A phenylalanine on one of the helices was the most distinctive residue of this site, with an alanine and a glutamate close by and a lysine, a second glutamate and an isoleucine on a neighbouring helix. The target was a stress responsive protein from Bacteroidota (possibly a single domain of it), and the binder was a nanobody. None of these binders was made or tested, so every structure and binding effect here is a prediction.

Target: MVKHVVMWRFKDEANGNTKSENIKKTIEILQSLKGKIETLSSLETGENFNPSEAAFDLVLITTHPDKEGLDAYQTHPDHKEAGAFIGSVVSERVVTDFEF

Starting nanobody: EVQLVESGGGLVQPGGSLRLSCTASGMTFGVNLLGWYRQAPGNQRELAATIFKSGITIYADSVKGRFTISRDKNTVYLQMNSLKPEDTAVYYCHLEIFEYGKDSEQYWGQGTQVTVSS

Modelled complex:
């Protein structure tokens, strides 16, 4: 199986919304992907509660059957829509993909 | 050329309903959100509701449960129920088009006044 871990830092304001509002919207959009994408085996989100210089604001953790399943997830139309919104409100993105 | 044609709005009493519509036309659009922002006197323009073609919706907390957005291709409808005086604002149709690695392109309608007053 493959695990996809993404963390973001958000802009202080974007699209007429505060950082807090955009984090909430991002969580709603990401959670809406559950059950829409066949190769998305699980999806979890977590908002950081412990600020620090190294801290990010939001984590996404997904699992997929294999590397091909991850690719199918990332190229799915609903994922592309989610990614378009998220890309407009975030300042940084880091990713770790691994087999387990 | 992108054009946004809005309709709806007007004066209603508290507890009343209104339905807004907006049609976006022009070039073929990529990934986009189509919906409404609103601006009350003395305030900044804020999101009310917006929606992807897929039906994924985004609502402001202040309107959840009272407003319902729906979309048929490039036409969106905003059903506004249980209207409150606080909903009084100019409502602007808004199209936001996303491109990877760039700031979004945004287009605005002329706005329609919604007034909730006894």
């Amino acid at each position: 199986m493959v695990k996809h871990v993404v963390m973001w830092r958000f802009k202080d304001e974007a699209n007429g919304n505060t950082k807090s509002e955009n984090i909430k919207k991002t969580i709603e959009i990401l959670q809406s992907l559950k059950g829409k994408i066949e190769t998305l085996s699980s999806l979890e989100t977590g908002e950081n509660f412990n600020p620090s210089e190294a801290a990010f604001d939001l984590v996404l953790i997904t699992t997929h059957p294999d590397k091909e399943g991850l690719d199918a997830y990332q190229t799915h139309p609903d994922h592309k829509e989610a990614g378009a919104f998220i890309g407009s409100v975030v300042s940084e993105r880091v990713v770790t993909d691994f087999e387990f | 050329e992108v054009q946004l044609v809005e309709s709806g709005g007007g004066l209603v009493q508290p507890g009343g309903s209104l339905r807004l519509s907006c049609t976006a036309s022009g070039m073929t659009f990529g990934v986009n959100l189509l919906g409404w922002y609103r601006q009350a006197p003395g305030n900044q323009r804020e999101l009310a509701a917006t929606i992807f073609k897929s039906g994924i919706t985004i609502y402001a907390d202040s309107v959840k449960g009272r407003f319902t957005i729906s979309r048929d291709k490039n036409t969106v409808y905003l059903q506004m129920n249980s209207l409150k005086p606080e909903d009084t604002a100019v409502y602007y149709c808004h199209l936001e088009i996303f491109e990877y690695g760039k700031d979004s392109e945004q287009y605005w309608g002329q706005g329609t006044q919604v007034t909730v007053s006894s």

Numbering runs sequentially along each chain and follows no antibody scheme. In the starting model, the binder's Val31 (CDR1) lay against target Glu81 and Ala84. From CDR2, Phe52 and Ser54 met Glu81, and Ile58 met Ile29. CDR3's Phe98 covered Ala84 and Phe85, while framework Asp61 and Lys64 formed salt bridges with target Lys24 and Glu28, respectively.

## Mutant 1: I58V

With I58V, predicted binding was essentially unaffected. The CDR2 isoleucine had rested on target Ile29, and valine reached both Ile29 and Glu28. A slightly smaller branched hydrocarbon apparently did the same job, and the starting design was kept.

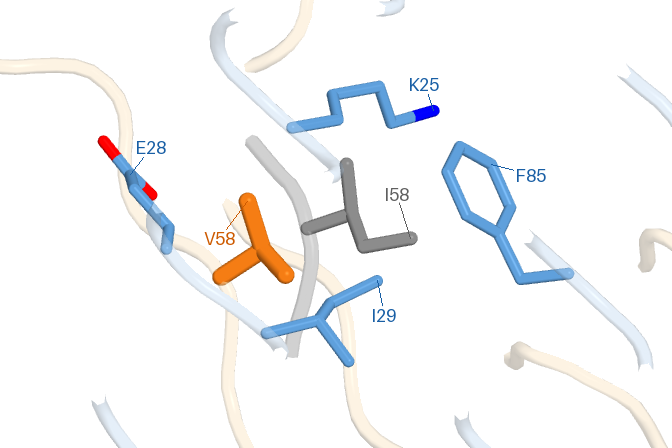
I58V near target Lys25, Glu28, Ile29 and Phe85, with the old side chain gray, the new one orange and target residues blue. Dashes in these pictures mark polar contacts in a single prediction; the text counts only contacts that most of the models share.

## Mutant 2: F98I

Modelled engagement of the target waned with F98I. Phe98 had covered target Ala84 and Phe85, but the mutant could not be placed reliably. Isoleucine is also hydrophobic, so the patch probably needed the reach or flat face of the ring.

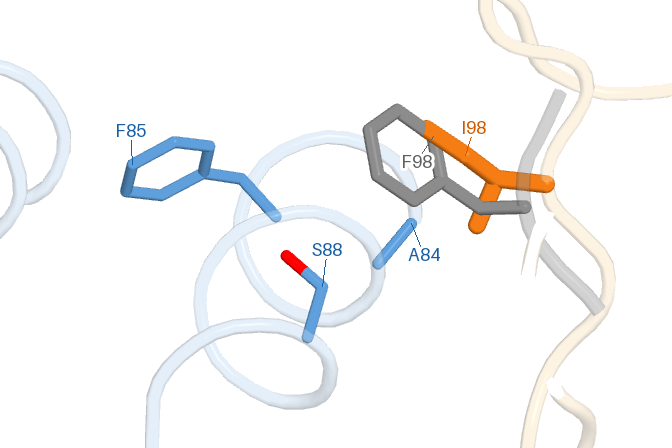
F98I laid onto the earlier pose, beside target Ala84, Phe85 and Ser88.

## Mutant 3: V31N

Binding under V31N was predicted to improve, making this the best design so far. Valine had pressed against target Glu81 and Ala84, whereas asparagine only grazed them. Elsewhere, binder Leu33 gained packing on Lys25 and Phe85, framework Tyr37 gained a hydrogen bond to Asn17, and Ile58 lost Ile29. The benefit may have come from the nanobody settling differently.

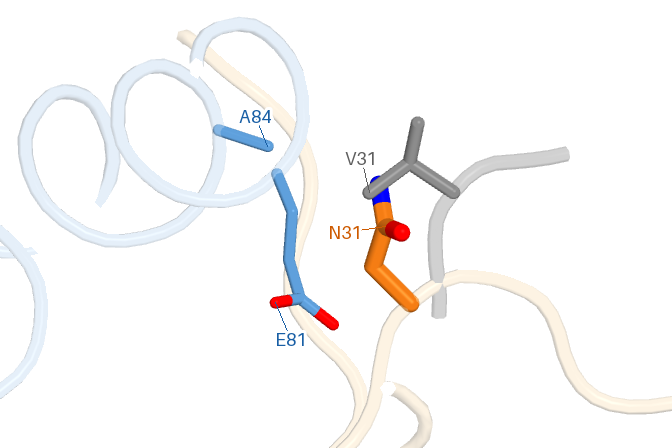
V31N beside target Glu81 and Ala84.

## Mutant 4: K53F

As for K53F, predicted binding suffered. Both side chains at this CDR2 position merely brushed target Glu81, and binder Tyr37 lost its packing and hydrogen bond with Glu21, its partner in this comparison. Removing a positive charge near a glutamate may have hurt, especially as the ring found nothing to cover.

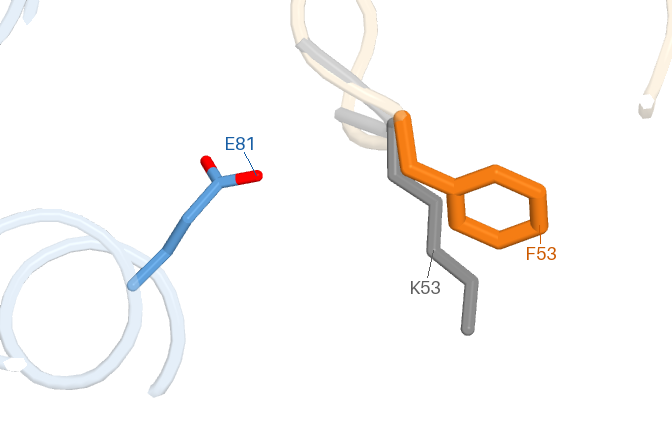
K53F beside target Glu81.

## Mutant 5: F52Y

The F52Y mutant's computed engagement of the target fell sharply. Phe52 had sat among target Ile29, Glu81 and Phe85, and with tyrosine no dependable pose emerged. The added hydroxyl plausibly had neither room nor a good partner in this largely nonpolar spot.

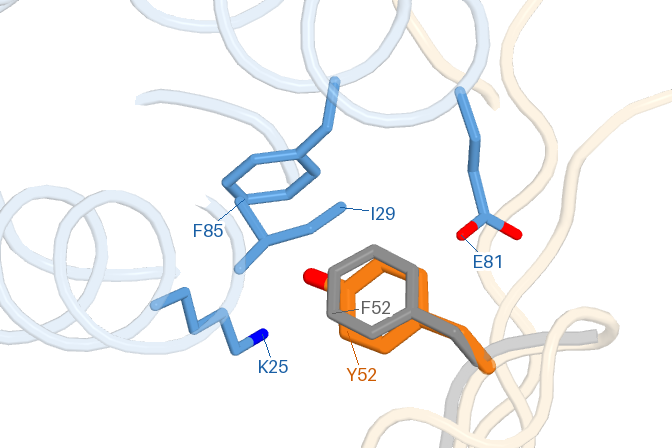
F52Y laid onto the earlier pose, among target Lys25, Ile29, Glu81 and Phe85.

## Mutant 6: F52M

Predicted binding improved under F52M, which joined V31N in the best design so far. Methionine kept the ring's contacts with target Ile29, Glu81 and Phe85. Binder Ile58 regained Ile29, while Leu33 let go of Lys25. Taken with the tyrosine result, this suggested a tight hydrophobic space that a flexible chain filled more comfortably than a rigid ring.

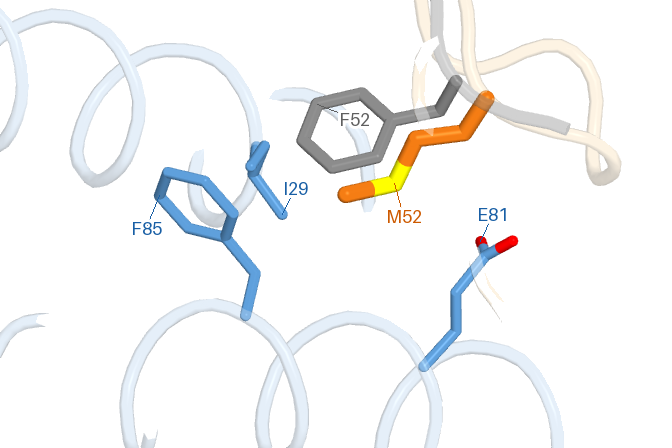
F52M among target Ile29, Glu81 and Phe85.

## Mutant 7: E96T+F98L+G101L

With E96T+F98L+G101L, modelled binding suffered badly. In CDR3, Glu96 had formed a salt bridge with target Lys25, Phe98 had covered Ala84 and Phe85, and Gly101 had made a backbone-to-backbone hydrogen bond with Gly87. The mutant had no trustworthy pose. Charge, ring and backbone freedom all went together, so the blame could not be divided.

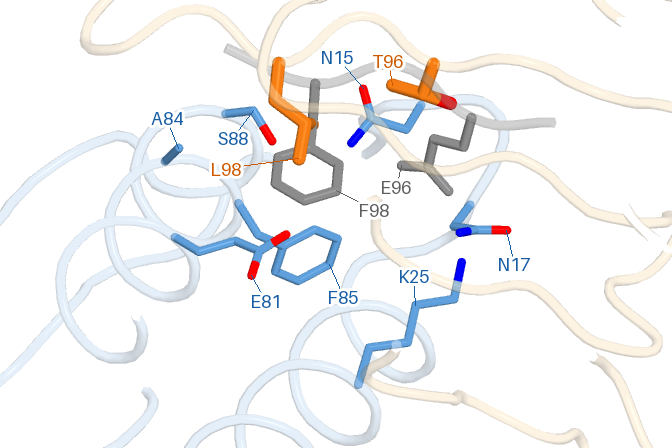
F98L and E96T near target Asn15, Asn17, Lys25, Ala84 and Phe85.

## Mutant 8: I56F

Engagement by the I56F mutant was predicted to drop steeply. Ile56 in CDR2 had nestled against target Ile29 and Ser32, and the mutant's position was left uncertain. A phenyl ring was probably too bulky to sit against the helix there.

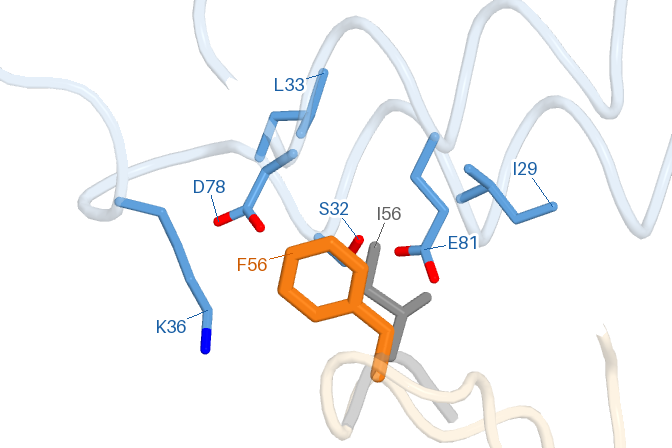
I56F near target Ile29, Ser32, Leu33, Lys36, Asp78 and Glu81.

## Mutant 9: N31S

Computed binding was impaired under N31S. Serine, like asparagine, only skimmed target Glu81 and Ala84, so the contacts did not explain the loss. Being small and polar was evidently not enough at this position.

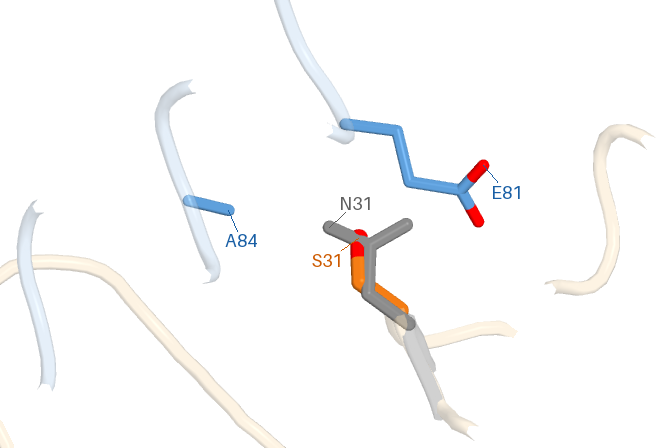
N31S beside target Glu81 and Ala84.

## Mutant 10: L33N+F98I+D103L

For L33N+F98I+D103L, predicted binding suffered heavily. Binder Leu33 and Phe98 had both leaned on target Phe85, while Asp103 lay at the fringe of Lys11 and Asn15. No convincing complex was found. F98I had already hurt alone in an earlier background, and a polar residue at 33 may have stripped more cover from Phe85, though that was not isolated.

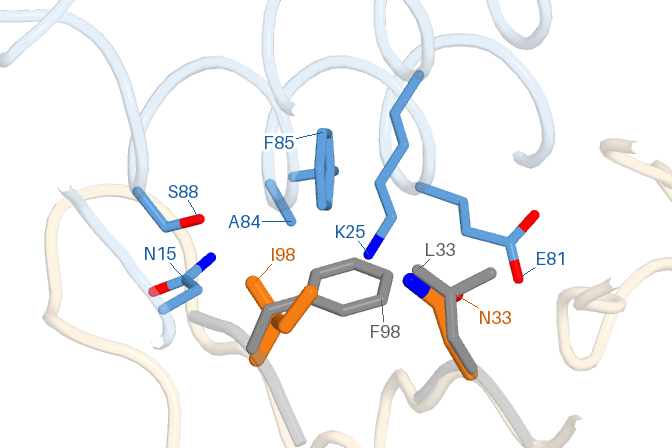
F98I and L33N laid onto the earlier pose, near target Lys25, Glu81, Ala84 and Phe85.

## Mutant 11: G101S

Modelled engagement weakened with G101S. The backbone hydrogen bond to target Gly87 survived, so no lost contact accounted for this. Glycine allows backbone angles and close approaches that other residues find costly, and this part of CDR3 may have relied on that.

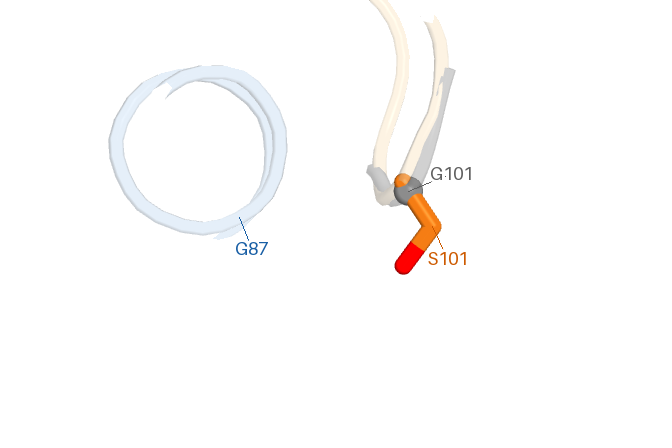
G101S beside target Gly87.

## Mutant 12: N31L+L33V+Y100E

Binding under N31L+L33V+Y100E was predicted to be severely impaired. Binder Asn31 had been at the edge of target Glu81 and Ala84, Leu33 on Phe85, and Tyr100 on Gly87. The mutant could not be positioned with confidence. Shortening Leu33 or trading the Tyr100 ring for a charge could each have cost packing, but no mutation here was tried alone.

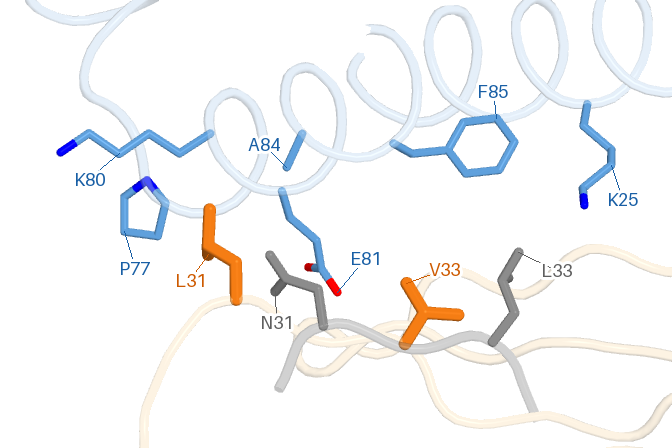
N31L and L33V near target Lys25, Lys80, Glu81, Ala84 and Phe85.

## Mutant 13: Q106L

When it came to Q106L, predicted binding was about the same, and Gln106 stayed. This CDR3 glutamine had both lain against target Asn15 and hydrogen-bonded to its backbone. Leucine kept only the packing, which suggested that the bond was dispensable or that nonpolar contact made up for it.

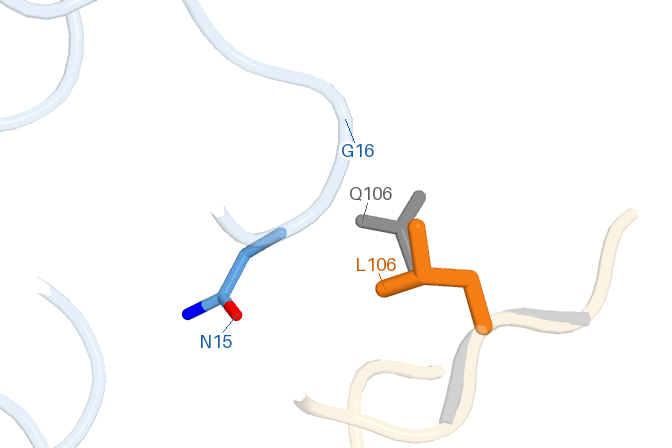
Q106L beside target Asn15 and Gly16.

## Mutant 14: S54F

Computed engagement by the S54F mutant dropped a long way. Ser54 had held target Glu81 through both its backbone and its hydroxyl, and no reliable pose remained after the swap. Phenylalanine removed the hydroxyl and probably crowded the carboxylate away from the backbone too.

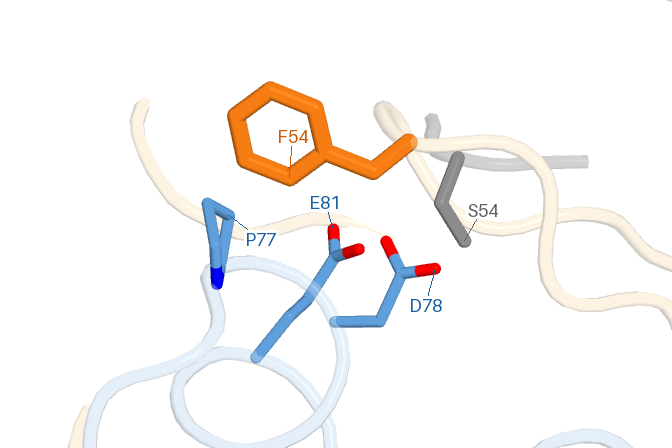
S54F near target Pro77, Asp78 and Glu81.

## Mutant 15: N31F

Predicted binding was impaired under N31F. Where asparagine had hardly reached target Glu81 and Ala84, phenylalanine pressed on both and on Lys80. More contact did not help: valine and phenylalanine both packed here, and both trailed asparagine. Since serine trailed too, something specific to asparagine, perhaps its effect on CDR1 shape, seemed to matter.

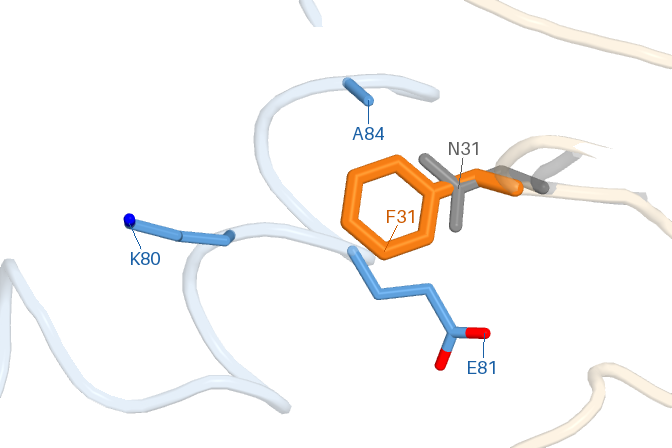
N31F beside target Lys80, Glu81 and Ala84.

## Mutant 16: K53N+G101K+D103L

With K53N+G101K+D103L, modelled binding suffered greatly. Binder Lys101 lacked glycine's backbone bond to target Gly87 and only grazed Gly87 and Ser88. Asn53 stayed marginal to Glu81, but neighbouring Ser54 lost its backbone bond to that glutamate. Leu103 kept a faint touch on Lys11 and none on Asn15. The lost hydrogen bonds were a plausible cause, though no single mutation could be blamed.

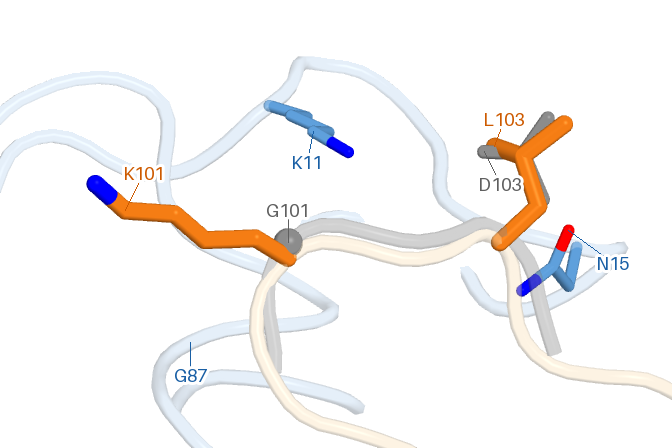
G101K and D103L near target Lys11, Asn15 and Gly87.

## Mutant 17: I58K

Engagement by the I58K mutant was predicted to fall drastically. Ile58 had by now been lying across target Lys25, Glu28 and Ile29, and the mutant gave no credible pose. Glu28 might look like a partner for lysine, but Lys25 was there too. With valine tolerated earlier, the position seemed to need a compact, uncharged hydrocarbon.

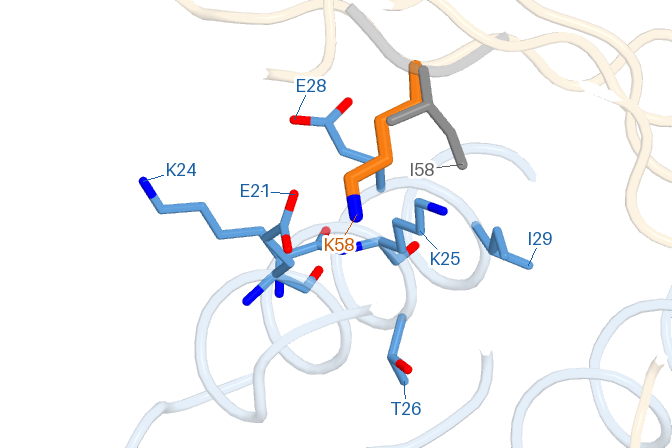
I58K laid onto the earlier pose, near target Lys24, Lys25, Glu28 and Ile29.

## Mutant 18: G101I

Computed binding was impaired under G101I. The backbone bond to target Gly87 disappeared, and isoleucine made only glancing contact with Gly87 and Ser88. Serine had hurt even with the bond intact, so the likelier common cause was that a side chain here disturbed the loop's fit.

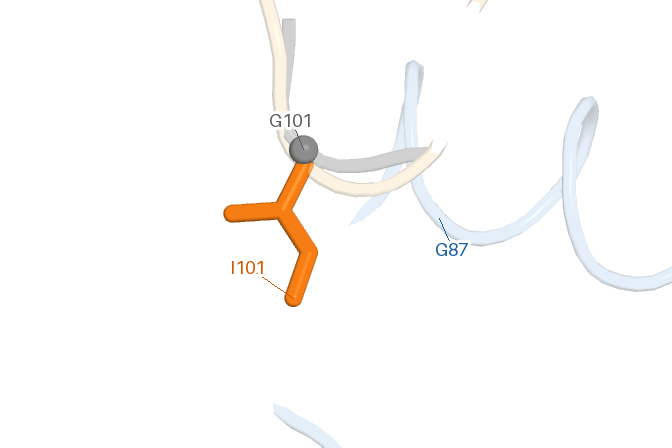
G101I beside target Gly87.

## Mutant 19: D103E+S104G+Q106N

For D103E+S104G+Q106N, predicted binding improved, and this became the best design so far. Asp103 had scarcely reached target Lys11 and Asn15, whereas the longer Glu103 hydrogen-bonded to the Asn15 backbone. Gly104 kept serine's backbone bond to Asn15 but gave up its side-chain bond and packing. Asn106 kept glutamine's bond to the Asn15 backbone, without the packing. CDR3 may have fitted this target loop more easily, but the credit belonged to the set.

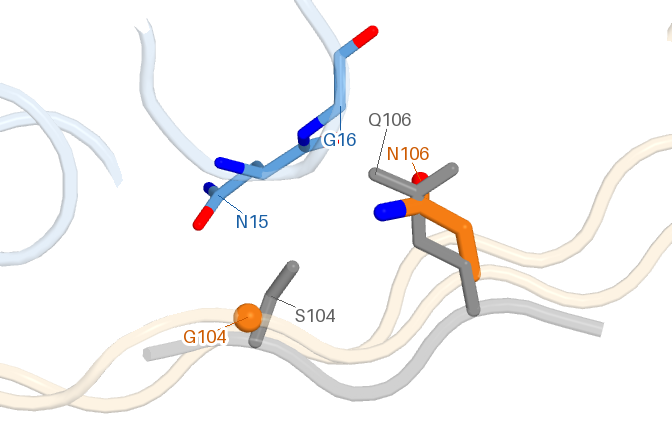
Q106N and S104G beside target Asn15 and Gly16.

## The resulting design

The best design overall carried V31N+F52M+D103E+S104G+Q106N. Its predicted binding was far better than that of the starting nanobody, although the modelled interface was only moderately certain.

Final nanobody: EVQLVESGGGLVQPGGSLRLSCTASGMTFGNNLLGWYRQAPGNQRELAATIMKSGITIYADSVKGRFTISRDKNTVYLQMNSLKPEDTAVYYCHLEIFEYGKEGENYWGQGTQVTVSS

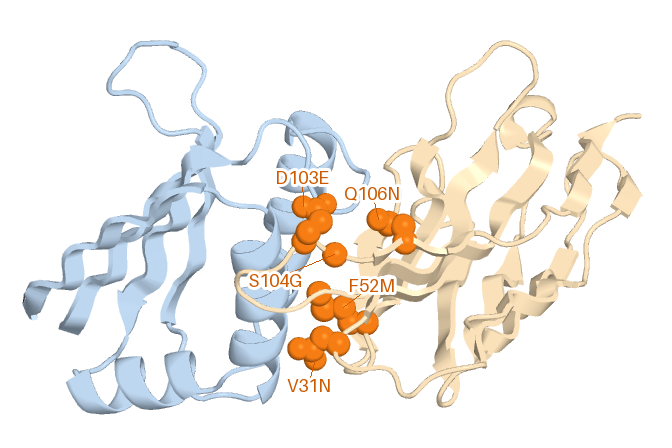
The whole final complex, with the target pale blue, the binder pale orange and side chains that differ from the start as orange spheres.

## What this target wants

The predictions favored a closely fitted hydrophobic core over target Ile29, Ala84 and Phe85. On the binder, that meant flexible methionine at 52, phenylalanine at 98, and branched aliphatic residues at 56 and 58. Leu33 and Tyr100 added packing, though they were only changed in combinations.

Around that core, the models favored Ser54 bonding to target Glu81, glycine at 101 against Gly87, asparagine at 31 and lysine at 53. Binder Glu103, Gly104 and Asn106 were favored as a group, hydrogen-bonding to the loop at Asn15. Binder Glu96 and Lys64 paired with target Lys25 and Glu28, respectively, and Tyr37 also bonded to Lys25, but none was probed alone. Binder Asp61 ended up near the like-charged Glu28, an untested possible weak point.

The changes to avoid, going by these predictions, were tyrosine at 52, bulky rings at 31, 53, 54 or 56, lysine at 58, loss of the ring at 98, and a side chain at 101.